A nanobody against a Roadblock/LAMTOR2 domain-containing protein

The target was a Roadblock/LAMTOR2 domain-containing protein from a Patescibacteria bacterium.

Target sequence: MNQEAKEKKEKFQKIILSIITELIEPKKICVIVLANGRYVGIKTTEKDEEKLLKDGLFNNIKKTIVDISNKIYGKGTVTINLRGTF

Starting nanobody, numbered sequentially along the chain: QVQLVESGGGSAQPGGSLRLSCAVSGSISSILALGWFRQAPGKQRELVARIFSIGGRPNYADSVKGRFTISRDNGWNTVYLQSNSLKPEDSAVYYCNVRLYDYPTFELYYYWGQGTQVTVSS

Backbone model:
């Protein structure tokens, strides 16, 4: 992975973390971006995962993540998963 | 690059109302959140209300829930705080805040206004 790709990945991860942190203030969170922005994995605590899934919040977060991925990496399919809990 | 100008502060009687406004100008194409914070003398700045561009319910501090309402215009150029049933405890400097990312660089920024004083008579 070249330096430009690493910077894109890190910036994307930071934006996703910022969104989630402001919305639910998680106690522990990990965001992983793979496949040149086509995969986003999110892992948090069981309680914080419940907050994400409440009132359709995670669906709105996914739509926003897809939009940002398309801006950074170009249009494409993006997979966004909860990767279990801490 | 982004400027925030608060207005609508001033003095009120207990039980009264004030409507705070914050004009957001500059490069604002990628707003994530708009909010109001406040700081009373000798206290830390605290969240009052925040609205998110991604949707969901606005976030309110427990102390203002049911009394204050945050809103914004369709273009995200102005955020408002309708502050009803004011108490002396609401006296503080109120700051507008925006969180955004810059589109070409994707850097995250926080911008703060200079603040507007709200004083509720005891």
């Amino acid at each position: 992975m070249n330096q430009e790709a690493k910077e894109k990945k890190e910036k994307f991860q930071k934006i996703i973390l910022s969104i989630i942190t402001e919305l639910i203030e998680p106690k522990k969170i990990c965001v992983i971006v793979l496949a040149n922005g086509r995969y986003v994995g999110i892992k948090t605590t069981e309680k914080d995962e419940e907050k994400l899934l409440k009132d359709g919040l995670f669906n709105n977060i996914k739509k926003t993540i897809v939009d940002i991925s398309n801006k950074i990496y170009g249009k494409g399919t993006v997979t966004i998963n909860l990767r279990g809990t801490f | 690059q982004v400027q925030l100008v608060e207005s609508g502060g001033g003095s009120a009687q207990p039980g009264g109302s004030l409507r705070l406004s914050c004009a957001v100008s500059g490069s604002i194409s990628s707003i994530l959140a708009l909010g109001w914070f406040r700081q009373a003398p000798g206290k830390q700045r605290e969240l009052v209300a925040r609205i998110f561009s991604i949707g969901g319910r606005p976030n309110y501090a427990d102390s203002v829930k049911g009394r204050f309402t945050i809103s914004r215009d369709n273009g995200w150029n102005t955020v408002y705080l309708q502050s009803n049933s004011l108490k002396p405890e609401d006296s503080a400097v109120y700051y507008c805040n925006v969180r955004l990312y810059d589109y070409p660089t994707f850097e995250l920024y926080y911008y703060w206004g200079q603040g507007t004083q709200v004083t509720v008579s005891s």

Binding was never measured, and all structures and outcomes described here came from a structure prediction model.

The first candidate, Tyr101Lys, gave an interface predicted to be less stable than that of the starting design. In the binder's CDR3 loop, Tyr101 had rested against the target's Ile15 and Ile68 and hydrogen-bonded to its Lys71. The variant could not be placed reliably, but lysine probably suited neither the hydrophobic isoleucines nor the nearby positive charge. The starting design remained the running best.

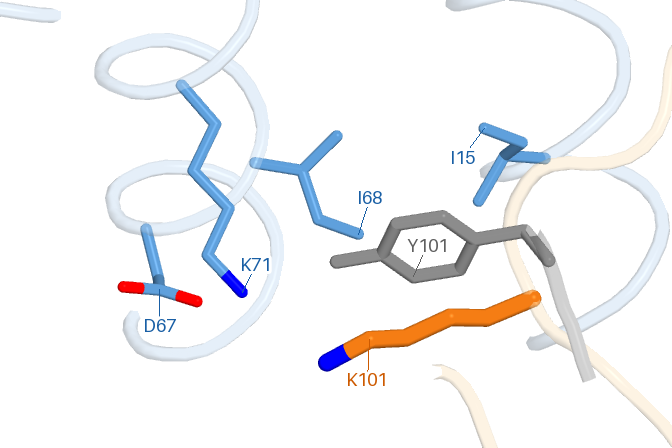
Tyr101Lys laid onto the earlier pose near target Ile15, Ile68 and Lys71, with the old side chain gray, the new one orange and target residues blue. Each close-up shows one of several predicted models, with close polar atoms joined by dashes; only those that persist from model to model count as bonds in the text.

With Leu108Thr, the modelled binder was likely much looser than the running best. Leu108, also in CDR3, had lain along the target helix bearing Lys14, Ile15 and Ser18. No dependable structure emerged for the variant, though the shorter, more polar threonine may have covered that surface poorly. The mutation was dropped.

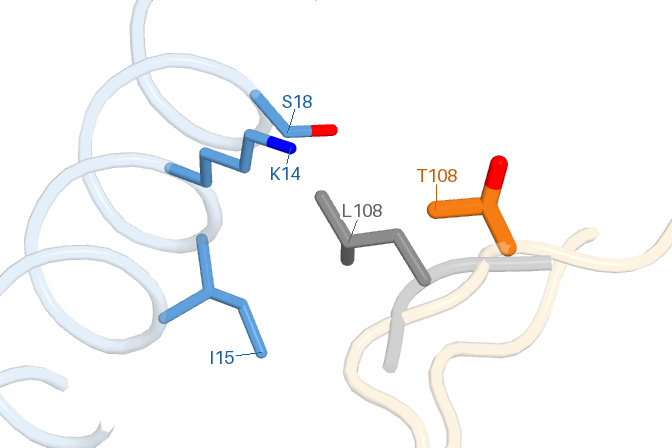
Leu108Thr beside target Lys14, Ile15 and Ser18.

Next came Phe106Glu, which lowered the predicted affinity. This CDR3 phenylalanine had contacted the target's Lys11, Ile15, Lys71 and Ile72. Lysines can make an acidic partner look attractive, but their long hydrocarbon stems also offer nonpolar surface. The variant's placement was uncertain, so a cost for putting charge against the isoleucines was only an inference. Phe106 stayed.

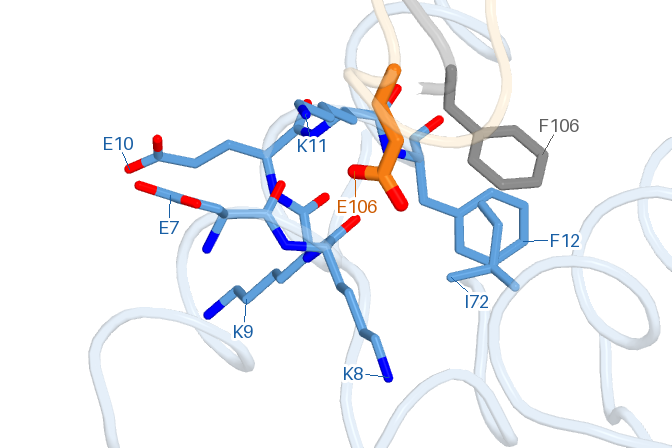
Phe106Glu laid onto the earlier pose, near target Lys8, Lys11, Phe12 and Ile72.

Phe52Trp amounted to a predicted setback. In CDR2, Phe52 had sat against the target's Glu22 and Leu23. Tryptophan preserved aromatic character, but its larger ring system may not have fitted, and the model offered no trustworthy arrangement in which to check. It was not kept.

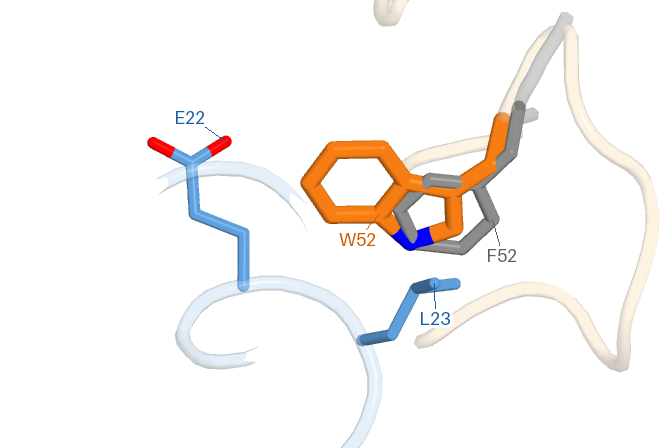
Phe52Trp beside target Glu22 and Leu23.

In the modelled complex, the Arg50Glu variant bound less favorably than the running best. Arg50 of CDR2 had donated a hydrogen bond to the backbone of the target's Glu22. Glutamate normally cannot donate such a bond, and it would bring negative charge toward an acidic residue. That was a plausible explanation, although the variant's position was unresolved. Arg50 was retained.

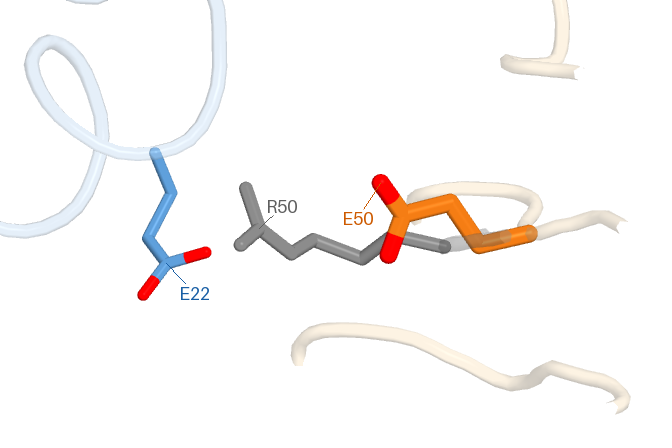
Arg50Glu beside target Glu22.

After Phe106Val, the computed interface was plausibly less stable. Valine kept the position hydrophobic, but it is short and branches close to the backbone. It perhaps could not span the space between the target's Ile15 and Ile72 as phenylalanine had, though no reliable geometry was available. The starting design still stood.

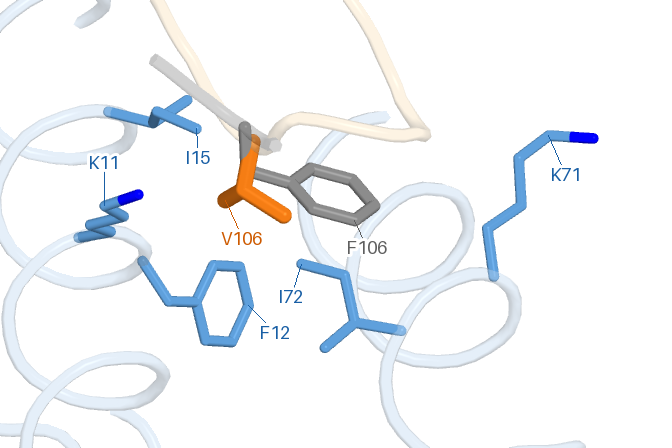
Phe106Val among target Lys11, Phe12, Ile15, Lys71 and Ile72.

Phe106Leu produced a binder predicted to be tighter than the running best. Leucine kept the contacts with the target's Lys11, Ile15 and Ile72 and gave up the one with Lys71, whose backbone now formed a hydrogen bond with the binder's Tyr103. Taken with the glutamate and valine results, this suggested a preference for a nonpolar side chain with more reach than valine and less bulk than phenylalanine. This candidate became the running best.

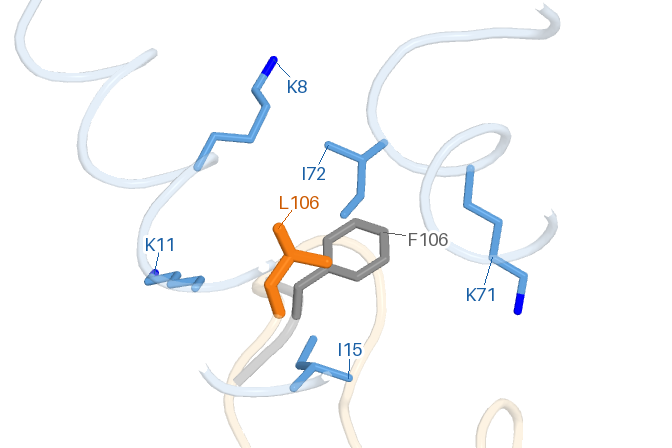
Phe106Leu among target Lys8, Lys11, Ile15, Lys71 and Ile72.

Tyr101Gly, made on that new background, sharply lowered the predicted affinity. Glycine left no side chain to cover the target's Ile15 and Ile68 or to hydrogen-bond with its Lys71, and it may also have made CDR3 more flexible. The model could not settle on a binding arrangement, and the mutation was discarded.

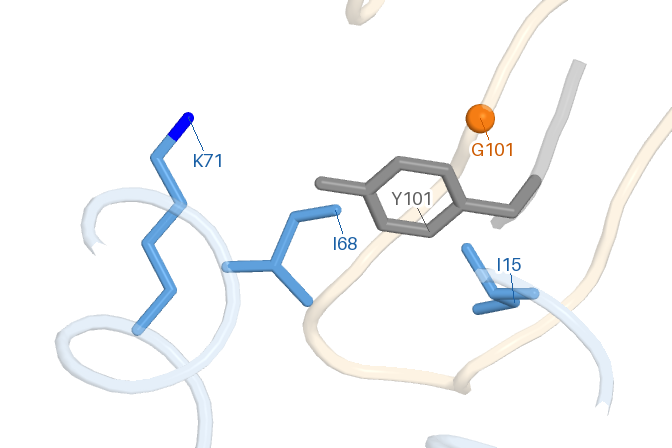
Tyr101Gly near target Ile15, Ile68 and Lys71.

Tyr103Lys was a large setback in the predictions. The CDR3 tyrosine had both leaned on the target's Lys71 and hydrogen-bonded to its backbone. The variant could not be positioned with confidence, but exchanging a flat ring for a positive charge beside another lysine probably disrupted this pairing. Tyr103 stayed.

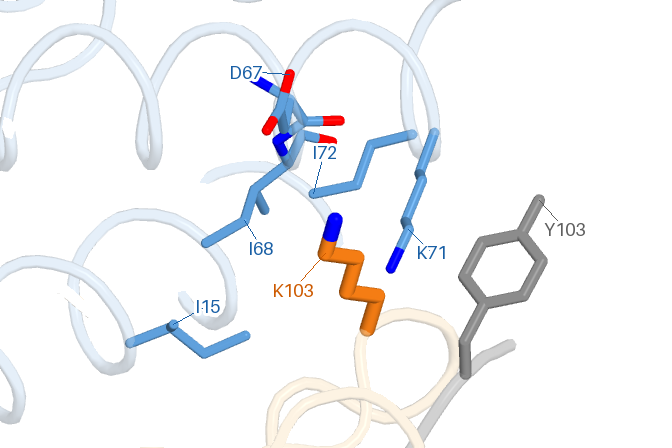
Tyr103Lys laid onto the earlier pose, near target Asp67, Ile68, Lys71 and Ile72.

The binder carrying Gly56Asn in CDR2 was computed to bind more favorably than the running best. The glycine had only grazed the target's Leu57, and the asparagine made no lasting contact with the target. Its neighbors gained, however: the binder's Ile54 picked up the target's Ile19 and Asn60, and the binder's Arg57 hydrogen-bonded to the backbone of the target's Asp55. The effect therefore seemed indirect, perhaps through a change in the loop's preferred shape. Gly56Asn joined Phe106Leu in the running best.

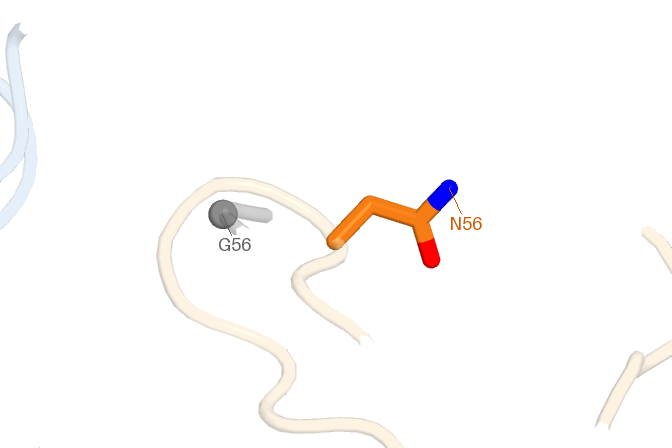
Gly56Asn with the old binder laid onto the new pose and no target residue close enough to be drawn.

The interface after Ile54Arg was predicted to be less stable. This CDR2 isoleucine had nestled among the target's Ile19, Leu23, Asn60, Ile61 and Thr64, whereas arginine lay against its Asp67 and the binder moved on the target. A salt bridge appeared between the binder's Asp62 and the target's Lys54, but the binder's Phe52 and Arg57 lost some contacts while making others. The new interactions apparently did not make up for vacating a largely hydrophobic site, and the candidate was set aside.

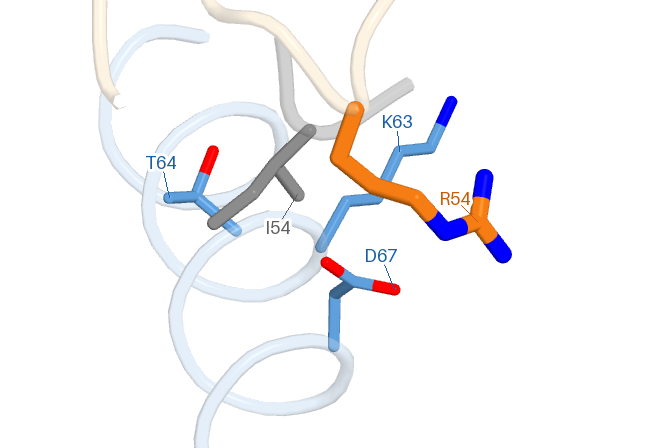
Ile54Arg with the old binder laid onto the new pose, near target Lys63, Thr64 and Asp67.

With Leu108Phe, the binder was likely much looser than the running best, according to the model. Phenylalanine touched the target's Ile15 and Ser18 just as leucine had, yet hydrogen bonds vanished elsewhere, from the binder's Arg57 to the target's Asn60 and from its Tyr103 to the backbone of the target's Lys71. The bulkier ring may have disturbed how the whole binder sat. Since threonine had also fared badly, the site seemed to need something close to leucine in size and character. Leu108 remained.

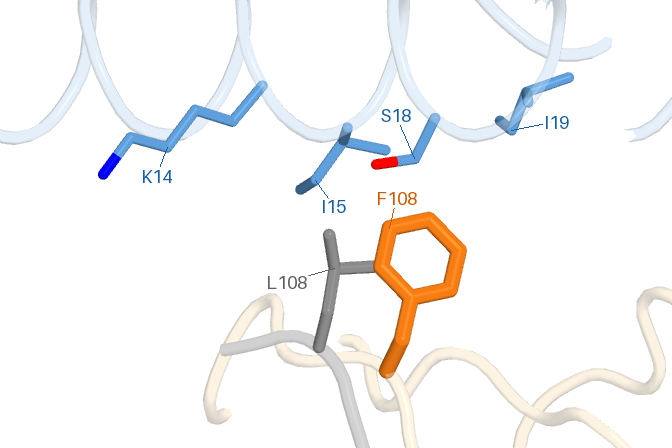
Leu108Phe beside target Lys14, Ile15, Ser18 and Ile19.

Tyr101Lys, now made in the binder carrying Phe106Leu + Gly56Asn, greatly lowered the predicted affinity. Lysine merely brushed the target's Ile15 and Ser18, without the tyrosine's Ile68 contact or its hydrogen bond to Lys71. The binder's Tyr103 left Lys71 for Ile68, and its Arg57 lost the hydrogen bond to the target's Asn60. Together with the glycine result, this suggested that the ring at 101 both covered hydrophobic surface and supported neighboring contacts. The running best was unchanged.

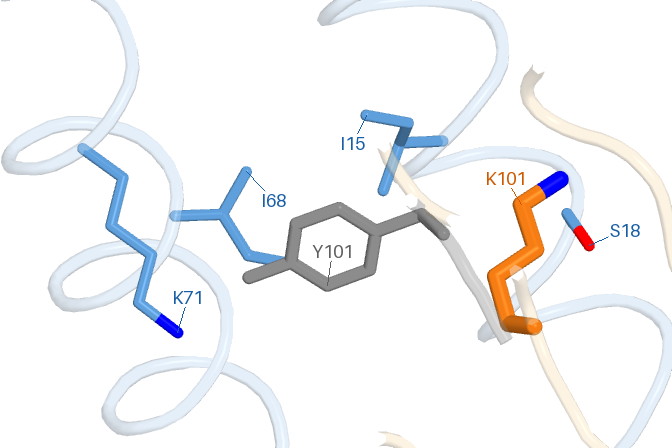
Tyr101Lys near target Ile15, Ser18, Ile68 and Lys71.

Gly55Asn, in the binder's CDR2, was predicted to be a roughly neutral change. Glycine had made slight contact with the target's Asn60, and asparagine added only a glancing one with Leu57. Meanwhile, the binder's Ile54 lost the target's Ile19, and its Arg57 lost the target's Asp55 and Leu57. The contacts did not explain why these losses cost so little. The mutation was not carried forward.

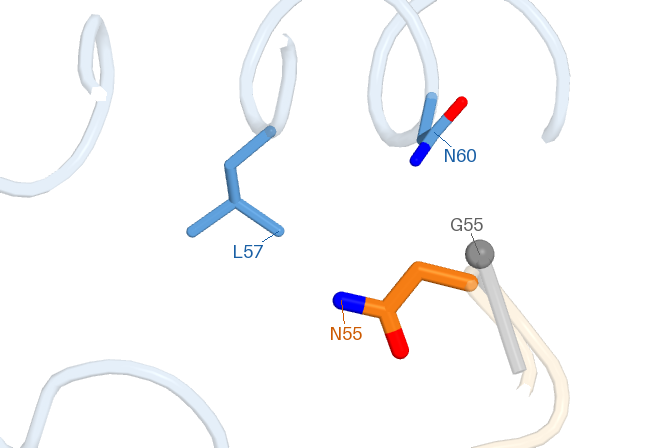
Gly55Asn near target Leu57 and Asn60.

In the modelled complex, the Ile54Val variant bound far more favorably than the running best. Valine, one carbon smaller, kept the contacts with the target's Leu23, Asn60, Ile61 and Thr64 and relinquished Ile19. No new contact accounted for so large a gain. One reading, consistent with the arginine result, was that this site suited a compact hydrophobic group and isoleucine had crowded it. Ile54Val was added to the running best.

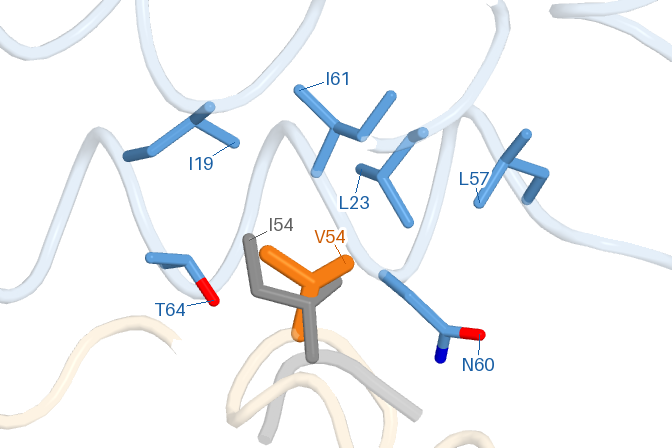
Ile54Val among target Ile19, Leu23, Leu57, Asn60, Ile61 and Thr64.

After Leu34Met, the computed interface was plausibly as stable as before. Neither leucine nor methionine at this CDR1 position held a consistent contact with the target, which may explain why the exchange mattered little. A hydrogen bond appeared between the binder's Ser30 and the target's Lys71 without an evident benefit, and the mutation was not adopted.

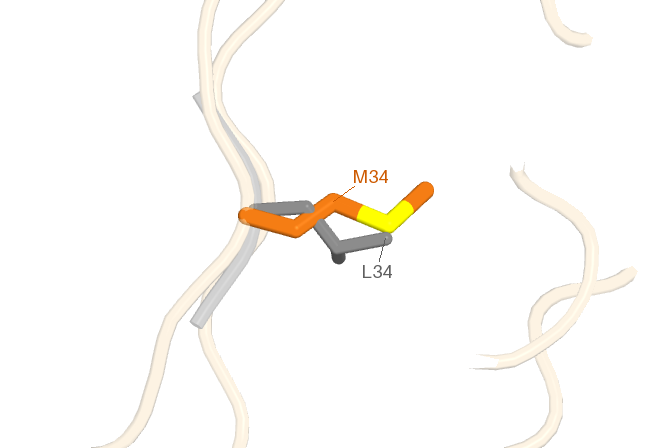
Leu34Met, with no target residue close enough to be drawn.

The best design overall was therefore Ile54Val + Gly56Asn + Phe106Leu. It was predicted to bind far better than the starting nanobody, with a confidently modelled interface.

Final sequence: QVQLVESGGGSAQPGGSLRLSCAVSGSISSILALGWFRQAPGKQRELVARIFSVGNRPNYADSVKGRFTISRDNGWNTVYLQSNSLKPEDSAVYYCNVRLYDYPTLELYYYWGQGTQVTVSS

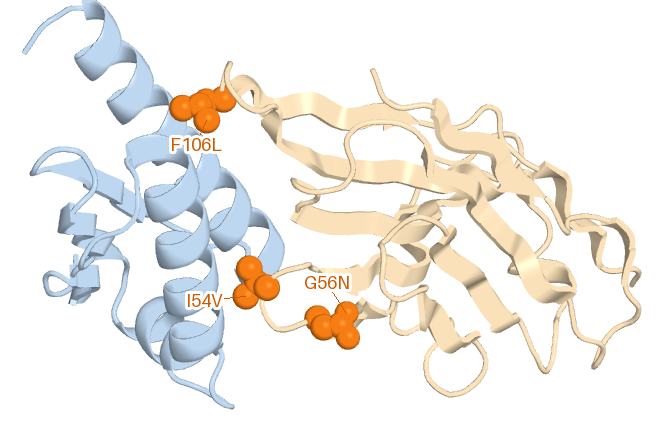
The whole final complex, with the target pale blue, the binder pale orange and the side chains that differ from the start as orange spheres.

For this target, the predictions favored well-fitted nonpolar side chains on a mostly helical surface. In CDR3, that meant leucines at 106 and 108 around the target's Ile15, tyrosine at 101 over its Ile15 and Ile68, and tyrosine at 103 against its Lys71. In CDR2, they favored a small valine at 54 against the target's Leu23, Ile61 and Thr64, phenylalanine at 52, and asparagine at 56, which seemed to act through the loop.

Polar contacts accompanied this packing in the final model. The binder's Arg50 and Arg99 paired with the target's Glu22, its Arg57 hydrogen-bonded to the target's Asp55 and Asn60, and its Thr105 and Glu107 engaged the target's Lys11. Of these binder positions, only 50 was mutated, and it favored arginine over glutamate. The predictions argued against lysine at 101 or 103, arginine at 54 and glutamate at 106, against added bulk at 52 or 108, and against cutting back to glycine at 101, valine at 106 or threonine at 108.